Interviewer: How does a binder grip a site made largely of nonpolar side chains and bare backbone, where any polar group it buries needs a partner to replace water? That is the problem posed by our target, a cupin domain-containing protein.

The target sequence: MHITRLADAKPFDPPGHRGVGPVRLQGGETAPTEGITVALSHYLPGGQAEMAPQPAETVYVVVAGELVVISEGTEETLRLYDSAHFTAGTLRQVTNRTQLPASILVIRPTGG

The starting design, a 64-residue minibinder: MLSEAERERFIERYGEFGLEALELLVEAMRNAKSLEEKLEIIRRYALIFRNPDDVEPIIKRLLK

The predicted pose of the binder on its target:
Amino acid sequence: MHITRLADAKPFDPPGHRGVGPVRLQGGETAPTEGITVALSHYLPGGQAEMAPQPAETVYVVVAGELVVISEGTEETLRLYDSAHFTAGTLRQVTNRTQLPASILVIRPTGG
Amino acid sequence: MLSEAERERFIERYGEFGLEALELLVEAMRNAKSLEEKLEIIRRYALIFRNPDDVEPIIKRLLK
Repeated sequence: MHITRLADAKPFDPPGHRGVGPVRLQGGETAPTEGITVALSHYLPGGQAEMAPQPAETVYVVVAGELVVISEGTEETLRLYDSAHFTAGTLRQVTNRTQLPASILVIRPTGG
Repeated sequence: MLSEAERERFIERYGEFGLEALELLVEAMRNAKSLEEKLEIIRRYALIFRNPDDVEPIIKRLLK
């Protein structure tokens, strides 16, 4: 069993994101995993992930606030504990259109 | 607004993103009109600032 304490989680910089601050919970250098990675990503008001392909199969789970996801010609608002699944290569854009931060878990395979 | 030492510590813990988040937090607190609004702002930003001891003294000073 390996525990990452939230206070010790390492931040990283995702390309194509503005006003978004992710931290690595599992699957980083200090917490290697065999098959799954978990990040916690915070979106400031107006924060955005640009329209871009998912680098691997991906699941989002909203854990605070709400986010708008645009993918495959549709726009959906995800609220607390709503989740979304994407196949690798699926284009998506994510935006916080609210006046308070929003947060999601991002779950992907290792190595992807 | 932040001392050089405070800024450097903030970047190490939270990245440059953390500085942007702190500025938005302070601005939201200055614009809040009730205790309920202020508490909501703090609760939502607390998820970003994983150790409140890093931010509470700074917020109290900046909002004087």

Designer: The design lays its second and third helices and a loop against that surface. All structures and binding outcomes here are computed, and none is backed by experiment.

Interviewer: We begin with L24R, Y45R and R50L. Binder Leu24 touches target Leu44, Tyr45 touches target Pro101, and Arg50 hydrogen-bonds to the target backbone at Leu6 and Ala9. What do these mutations do to affinity?

Designer: They sharply reduce predicted affinity, and no reliable bound arrangement emerges. Charges beside nonpolar target residues may be responsible, but the three effects cannot be separated. The starting design remains the template, the best so far, on which each step builds.

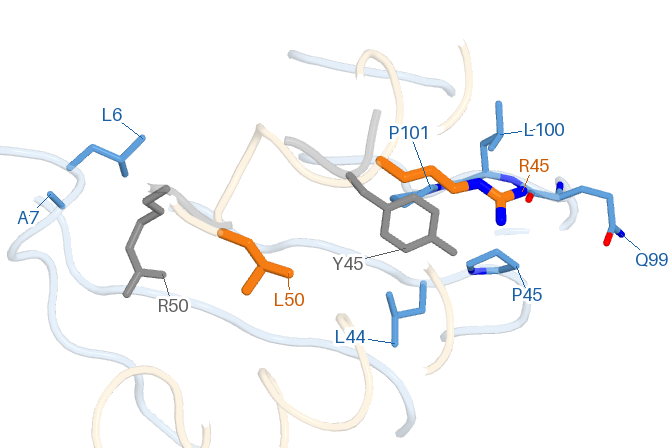
Y45R and R50L overlaid on the template's pose near target Leu6, Leu44 and Pro101, with old side chains gray, new ones orange and target residues blue. Only one of the repeated predictions is pictured each time, with dashes for its possible hydrogen bonds; the description keeps to bonds found in a majority of the models.

Interviewer: Binder Arg44 lies against target Leu100 and Pro101 and hydrogen-bonds to the latter's backbone. Does R44L make a weaker binder?

Designer: Yes, weaker in the prediction, so it is dropped. Leucine touches both residues, but its side chain cannot donate the hydrogen bond, which probably explains the loss.

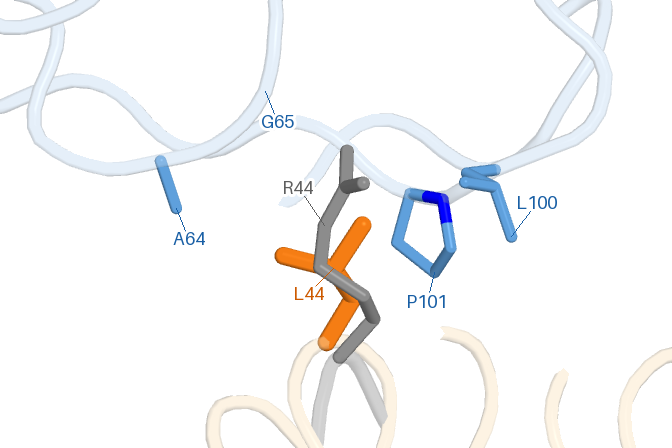
R44L beside target Leu100 and Pro101.

Interviewer: Binder Glu56, in the fourth helix, has no steady target contact. Is E56K a gain-of-affinity mutation?

Designer: Yes, predicted affinity improves, and this becomes the template. The lysine makes no steady contact either. Binder Arg50 gains contact with target Val23 and loses its hydrogen bond to target Leu6, which does not clearly explain the gain.

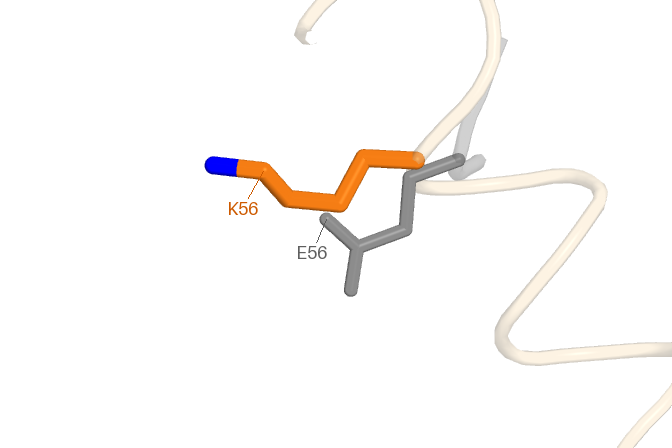
E56K, with no target residue close enough to draw.

Interviewer: F10I, E16K and I42V change one position in each of the binder's first three helices, none in steady contact with the target. Do they leave binding intact?

Designer: Yes, and they improve it in the model, so all three join the template. The new side chains also stay off the target. Contacts offer no explanation, and no single mutation can take the credit.

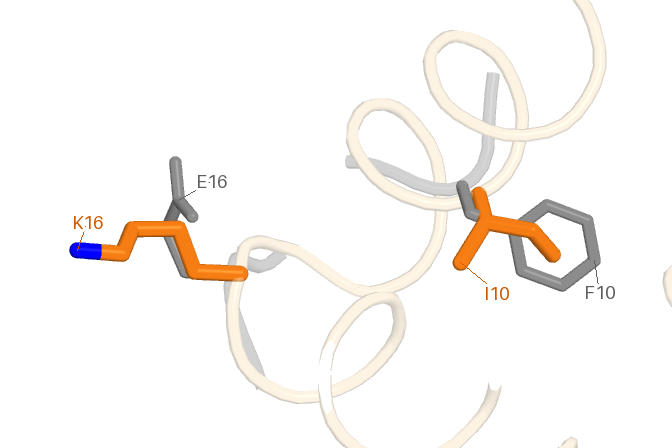
F10I and E16K, with no target residue near enough to show.

Interviewer: Suppose Y45A removes the binder ring that rests on target Pro101. Is this a poorer binder?

Designer: Yes, it is predicted to be far poorer, and tyrosine stays. Alanine loses the contact, while binder Ala21 and Leu24 leave target Leu44 and new contacts form elsewhere. The ring seems to help seat the whole interface.

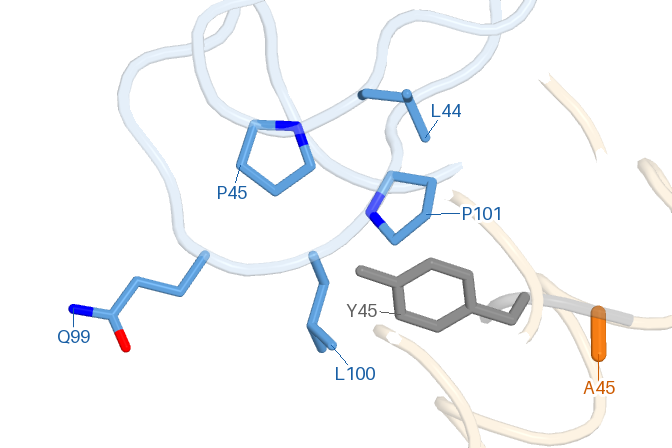
Y45A near target Leu44, Pro45 and Pro101.

Interviewer: Binder Arg50, in the loop, touches target Leu6 and Val23 and hydrogen-bonds to the backbone of target Ala9. What does R50Y do to affinity?

Designer: It leaves computed affinity about the same, so the template stands. Tyrosine lies against target Leu6 and Ala7, and that packing may offset the lost hydrogen bond.

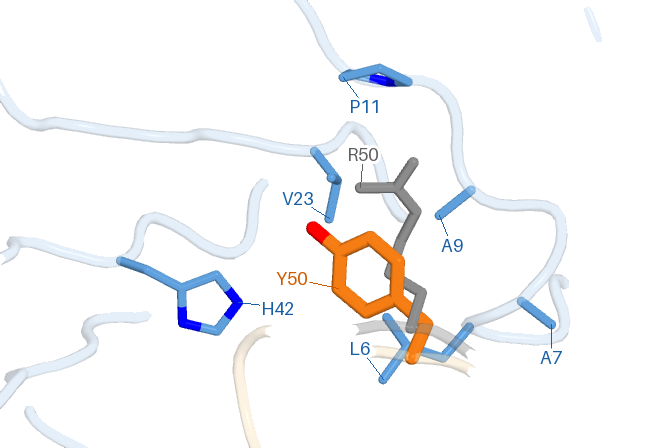
R50Y among target Leu6, Ala7, Ala9 and Val23.

Interviewer: Binder Glu20 touches target Leu44, while binder Arg44 and Arg50 hydrogen-bond to target Pro101 and Ala9. Do E20D, R44A and R50K weaken binding?

Designer: Yes, modelled binding is weaker, and none is kept. Aspartate only grazes target Leu44, alanine touches target Leu100 and Pro101, and lysine touches target Leu6. Both arginine hydrogen bonds vanish, as does one from binder Leu47 to target His42, plausibly a combined cost.

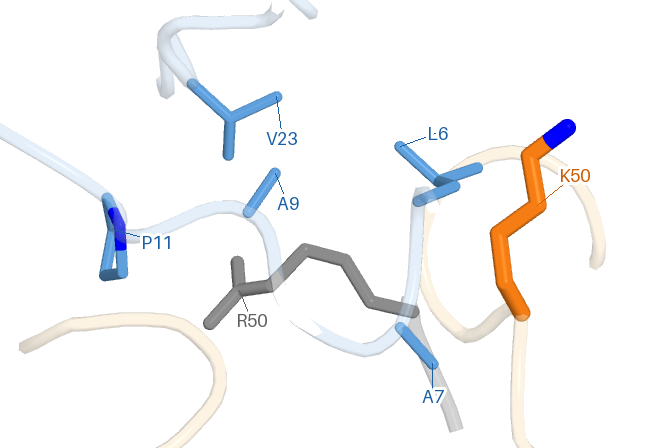
R50K near target Leu6, Ala9 and Val23.

Interviewer: Binder Phe17 covers target Gly19, Val20, Gly21, His42 and Leu44. Binder Ala21 also meets that leucine, and Arg44 holds target Leu100 and Pro101. Do F17K, A21S and R44E bring a gain in affinity?

Designer: No, predicted affinity falls steeply, with no dependable pose, so the template is unchanged. Together they probably strip away nonpolar packing and a hydrogen-bond donor.

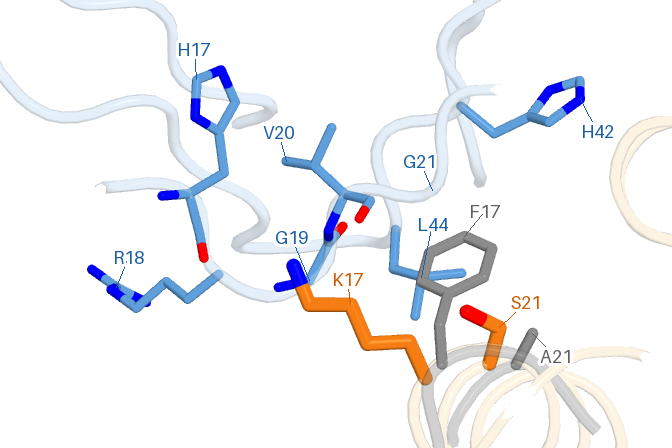
F17K and A21S overlaid on the template's pose near target Val20, His42 and Leu44.

Interviewer: Take F17H, E20L and L47E. Binder Phe17 covers the glycine-rich patch, Glu20 meets target Leu44, and Leu47 hydrogen-bonds through its backbone to target His42. Is binding left intact?

Designer: No, it is predicted to be badly impaired, and the set is discarded. Histidine hydrogen-bonds to the backbone of target Gly21 but loses target Gly19 and His42. Leucine keeps the contact with target Leu44, while glutamate hardly reaches target His42 and loses that bond. A looser hold around His42 is one likely cause.

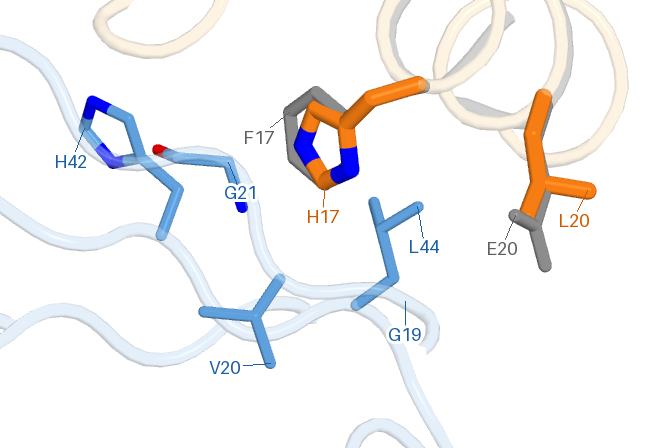
F17H and E20L beside target Gly21, His42 and Leu44.

Interviewer: Suppose F17P, Y45V and I48V are present. Besides Phe17, they alter binder Tyr45 and Ile48, which share target Pro101, with Ile48 also on target His42. Does the binder become poorer?

Designer: Yes, much poorer by prediction, with no convincing pose, so none carries forward. Proline may distort the second helix, and the smaller valines may leave gaps.

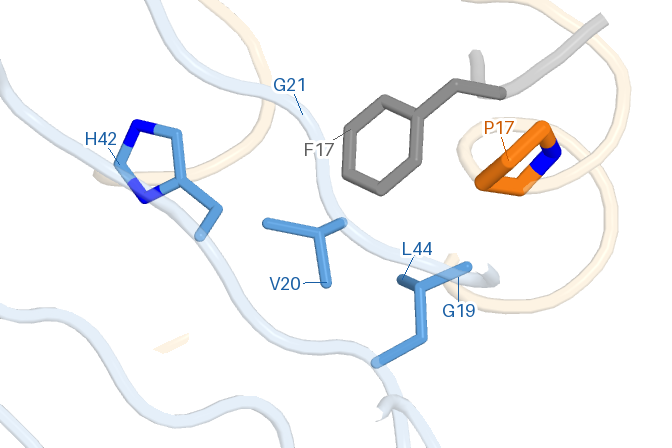
F17P near target Gly19, Val20 and Gly21.

Interviewer: What do F17R, L24F and I48Q do to affinity? The old binder residues cover the target's glycine-rich patch, its Leu44, and its His42 and Pro101, respectively.

Designer: They greatly reduce expected affinity, and the template stays. Arginine forms a salt bridge with target Asp13 and hydrogen bonds to the target backbone at His17 and Val20, but leaves target His42 and Leu44. Phenylalanine touches target Leu44 and Pro45, and glutamine keeps only target His42. The added polar contacts apparently cannot repay the lost packing.

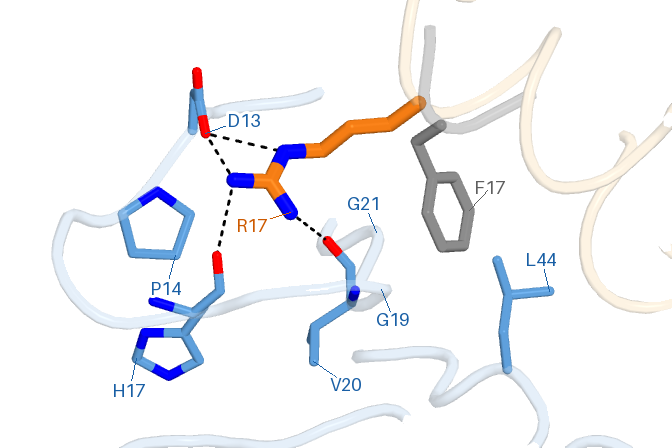
F17R near target Asp13, His17 and Val20.

Interviewer: Binder Leu24 sits on target Leu44, Ile48 on target His42 and Pro101, and Arg50 on target Leu6, Ala9 and Val23. Do L24K, I48Y and R50L make a weaker binder?

Designer: Yes, far weaker as modelled, so they are dropped. Lysine still touches target Leu44, and tyrosine adds that residue and a hydrogen bond to the backbone of target Tyr43. Leucine meets target Leu6 and Ala7 without arginine's hydrogen bond. The contacts alone hardly explain so large a loss, though buried charge or crowding might.

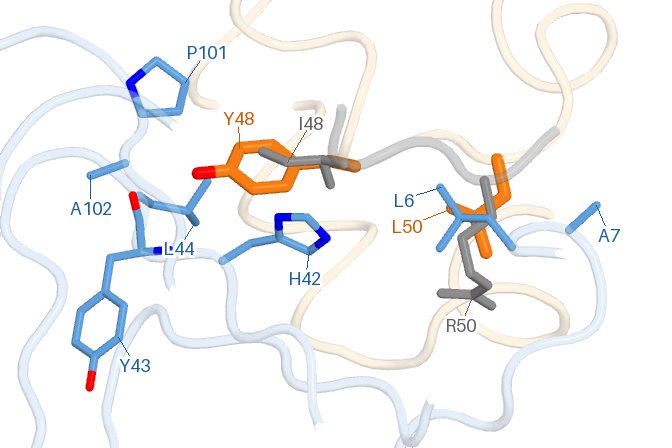
R50L and I48Y near target Leu6, His42, Tyr43 and Pro101.

Interviewer: Binder Leu47 engages target His42 through its backbone. Is L47F a gain-of-affinity mutation?

Designer: No, it reduces predicted affinity, and leucine stays. Phenylalanine keeps the hydrogen bond and adds contact with target Ala64, so the contacts leave the loss unexplained.

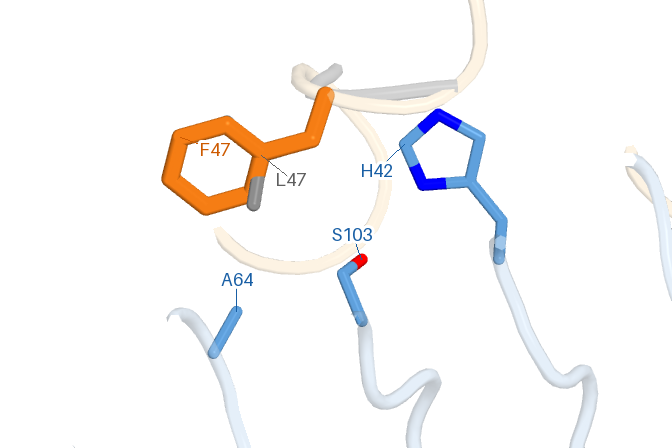
L47F beside target His42 and Ala64.

Interviewer: Binder Glu40, in the third helix, only brushes target Leu100 in the template. Does E40R leave binding intact?

Designer: Yes, and predicted binding improves, making this the template. Arginine settles against target Leu100, as does binder Ile41, and binder Arg44 gains packing against target Pro101. Arginine's longer chain probably covers the leucine while keeping its charge in water.

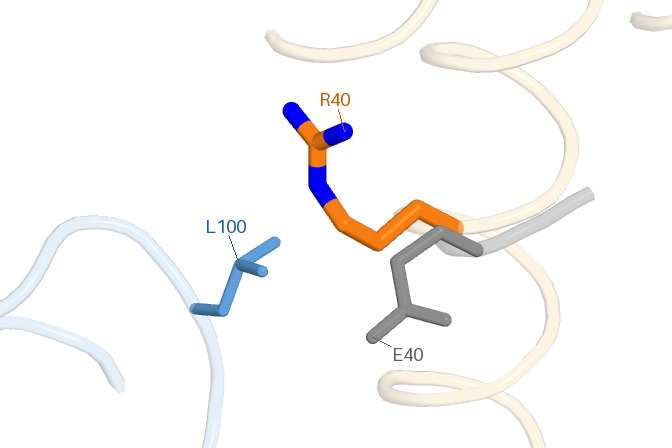
E40R beside target Leu100.

Interviewer: Suppose I48Q comes alone, replacing the binder isoleucine on target His42 and Pro101. Is the binder poorer?

Designer: Yes, far poorer in the prediction, so isoleucine is retained. Glutamine touches both residues, but binder Ile41 loses target Leu100. Burying an amide without a hydrogen-bond partner is the likely penalty.

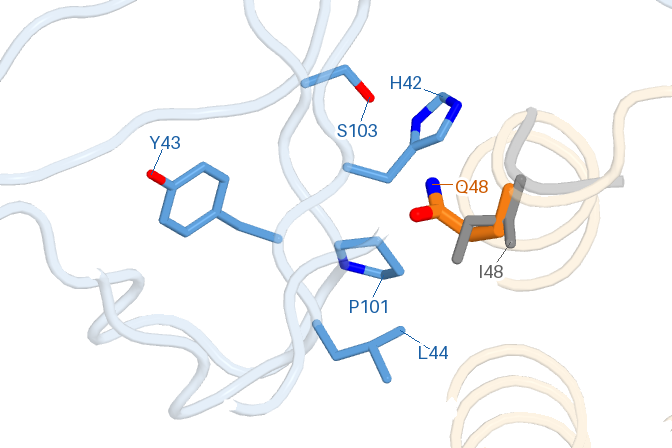
I48Q near target His42 and Pro101.

Interviewer: Binder Pro57, in the fourth helix, makes no lasting target contact. What does P57G do to affinity?

Designer: It leaves predicted affinity essentially alone and is not adopted. Glycine likewise stays off the target, which may be why.

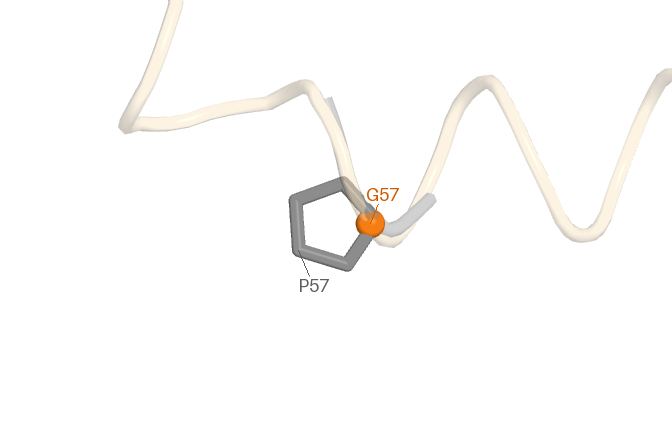
P57G, with no target residue within drawing range.

Interviewer: Binder Arg9 and Arg13, in the first helix, and Val26, in the second, lack steady target contacts. Do R9F, R13K and V26A weaken binding?

Designer: No, computed binding is about unchanged, and the template stands. The lysine just grazes target Pro11. Binder Arg40 loses target Leu100 and binder Leu47 loses its bond to target His42, so a lost contact does not always carry a visible cost.

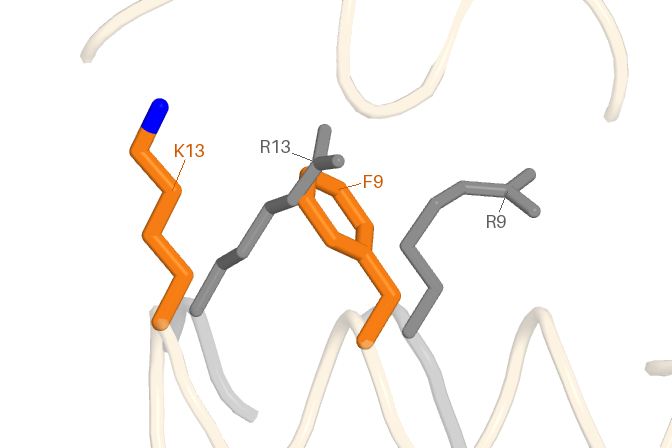
R13K and R9F, with no target residue close enough to draw.

Interviewer: Binder Ile11, in the first helix, has no regular partner on the target. Does I11L gain affinity?

Designer: No, modelled affinity is much the same, and isoleucine stays. Leucine finds no partner either and presumably fills a similar role in the fold.

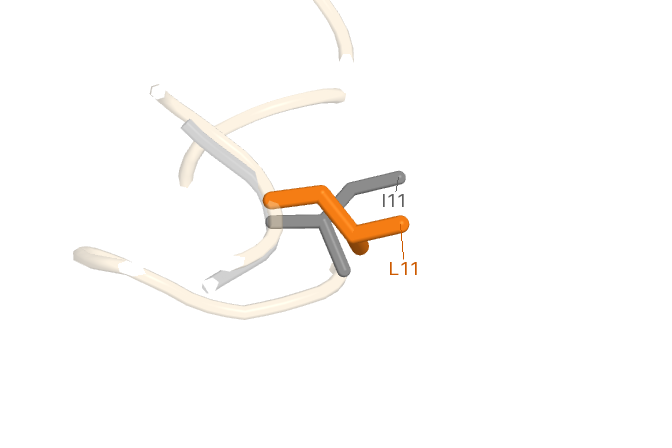
I11L, with no target residue near enough to show.

Interviewer: Binder Arg44 rests on target Leu100 and Pro101 and hydrogen-bonds to that proline's backbone. Does R44I leave binding intact?

Designer: No, it severely impairs predicted binding and is dropped. Like leucine earlier, isoleucine keeps both contacts without the hydrogen bond, again suggesting that the bond matters. Binder Arg50 also shifts, trading target Val23 for a bond to the backbone of target Leu6.

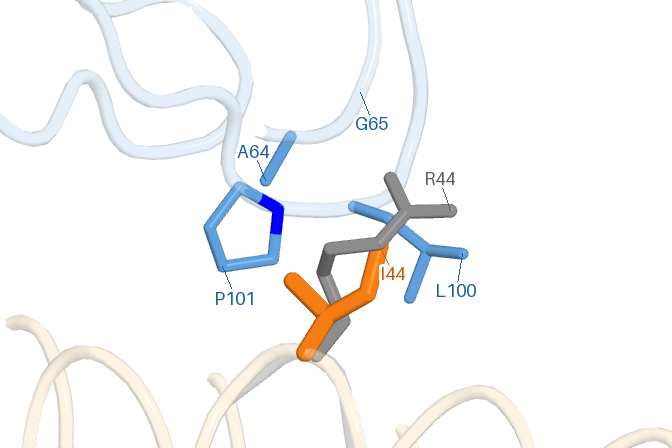
R44I beside target Leu100 and Pro101.

Interviewer: Which design is best overall?

Designer: The template carrying F10I, E16K, E40R, I42V and E56K. It is predicted to bind far better than the start, with a confidently modelled interface, although of those positions only Arg40 touches the target.

Its sequence: MLSEAERERIIERYGKFGLEALELLVEAMRNAKSLEEKLRIVRRYALIFRNPDDVKPIIKRLLK

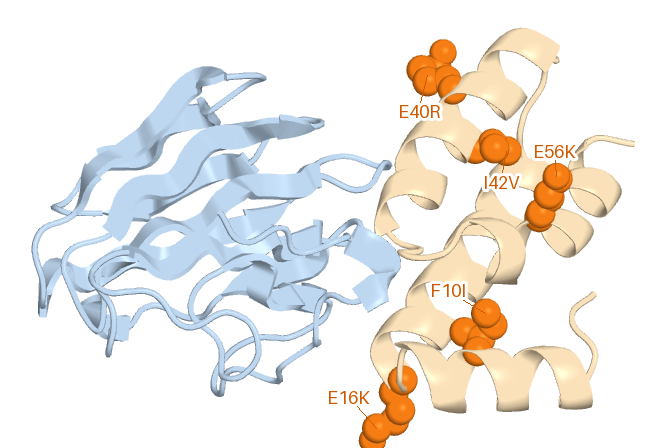
The whole final complex, with the target pale blue, the binder pale orange and side chains that differ from the start as orange spheres.

Interviewer: What does this target want from a binder?

Designer: The predictions favor a nonpolar center, with binder Ile48 on target His42 and Pro101 and a large ring, binder Tyr45, on that proline. They also favor binder Phe17 over the glycine-rich patch and Ala21 and Leu24 against target Leu44, though that evidence comes only from combined mutations.

Around this center, they favor arginine at binder position 44 to reach the target backbone, arginine at 40 to cover target Leu100, and leucine over phenylalanine at 47. Binder position 50 accepts arginine or tyrosine. They argue against shrinking Tyr45, making Arg44 nonpolar, or putting polar or charged side chains in the center, even where these add hydrogen bonds.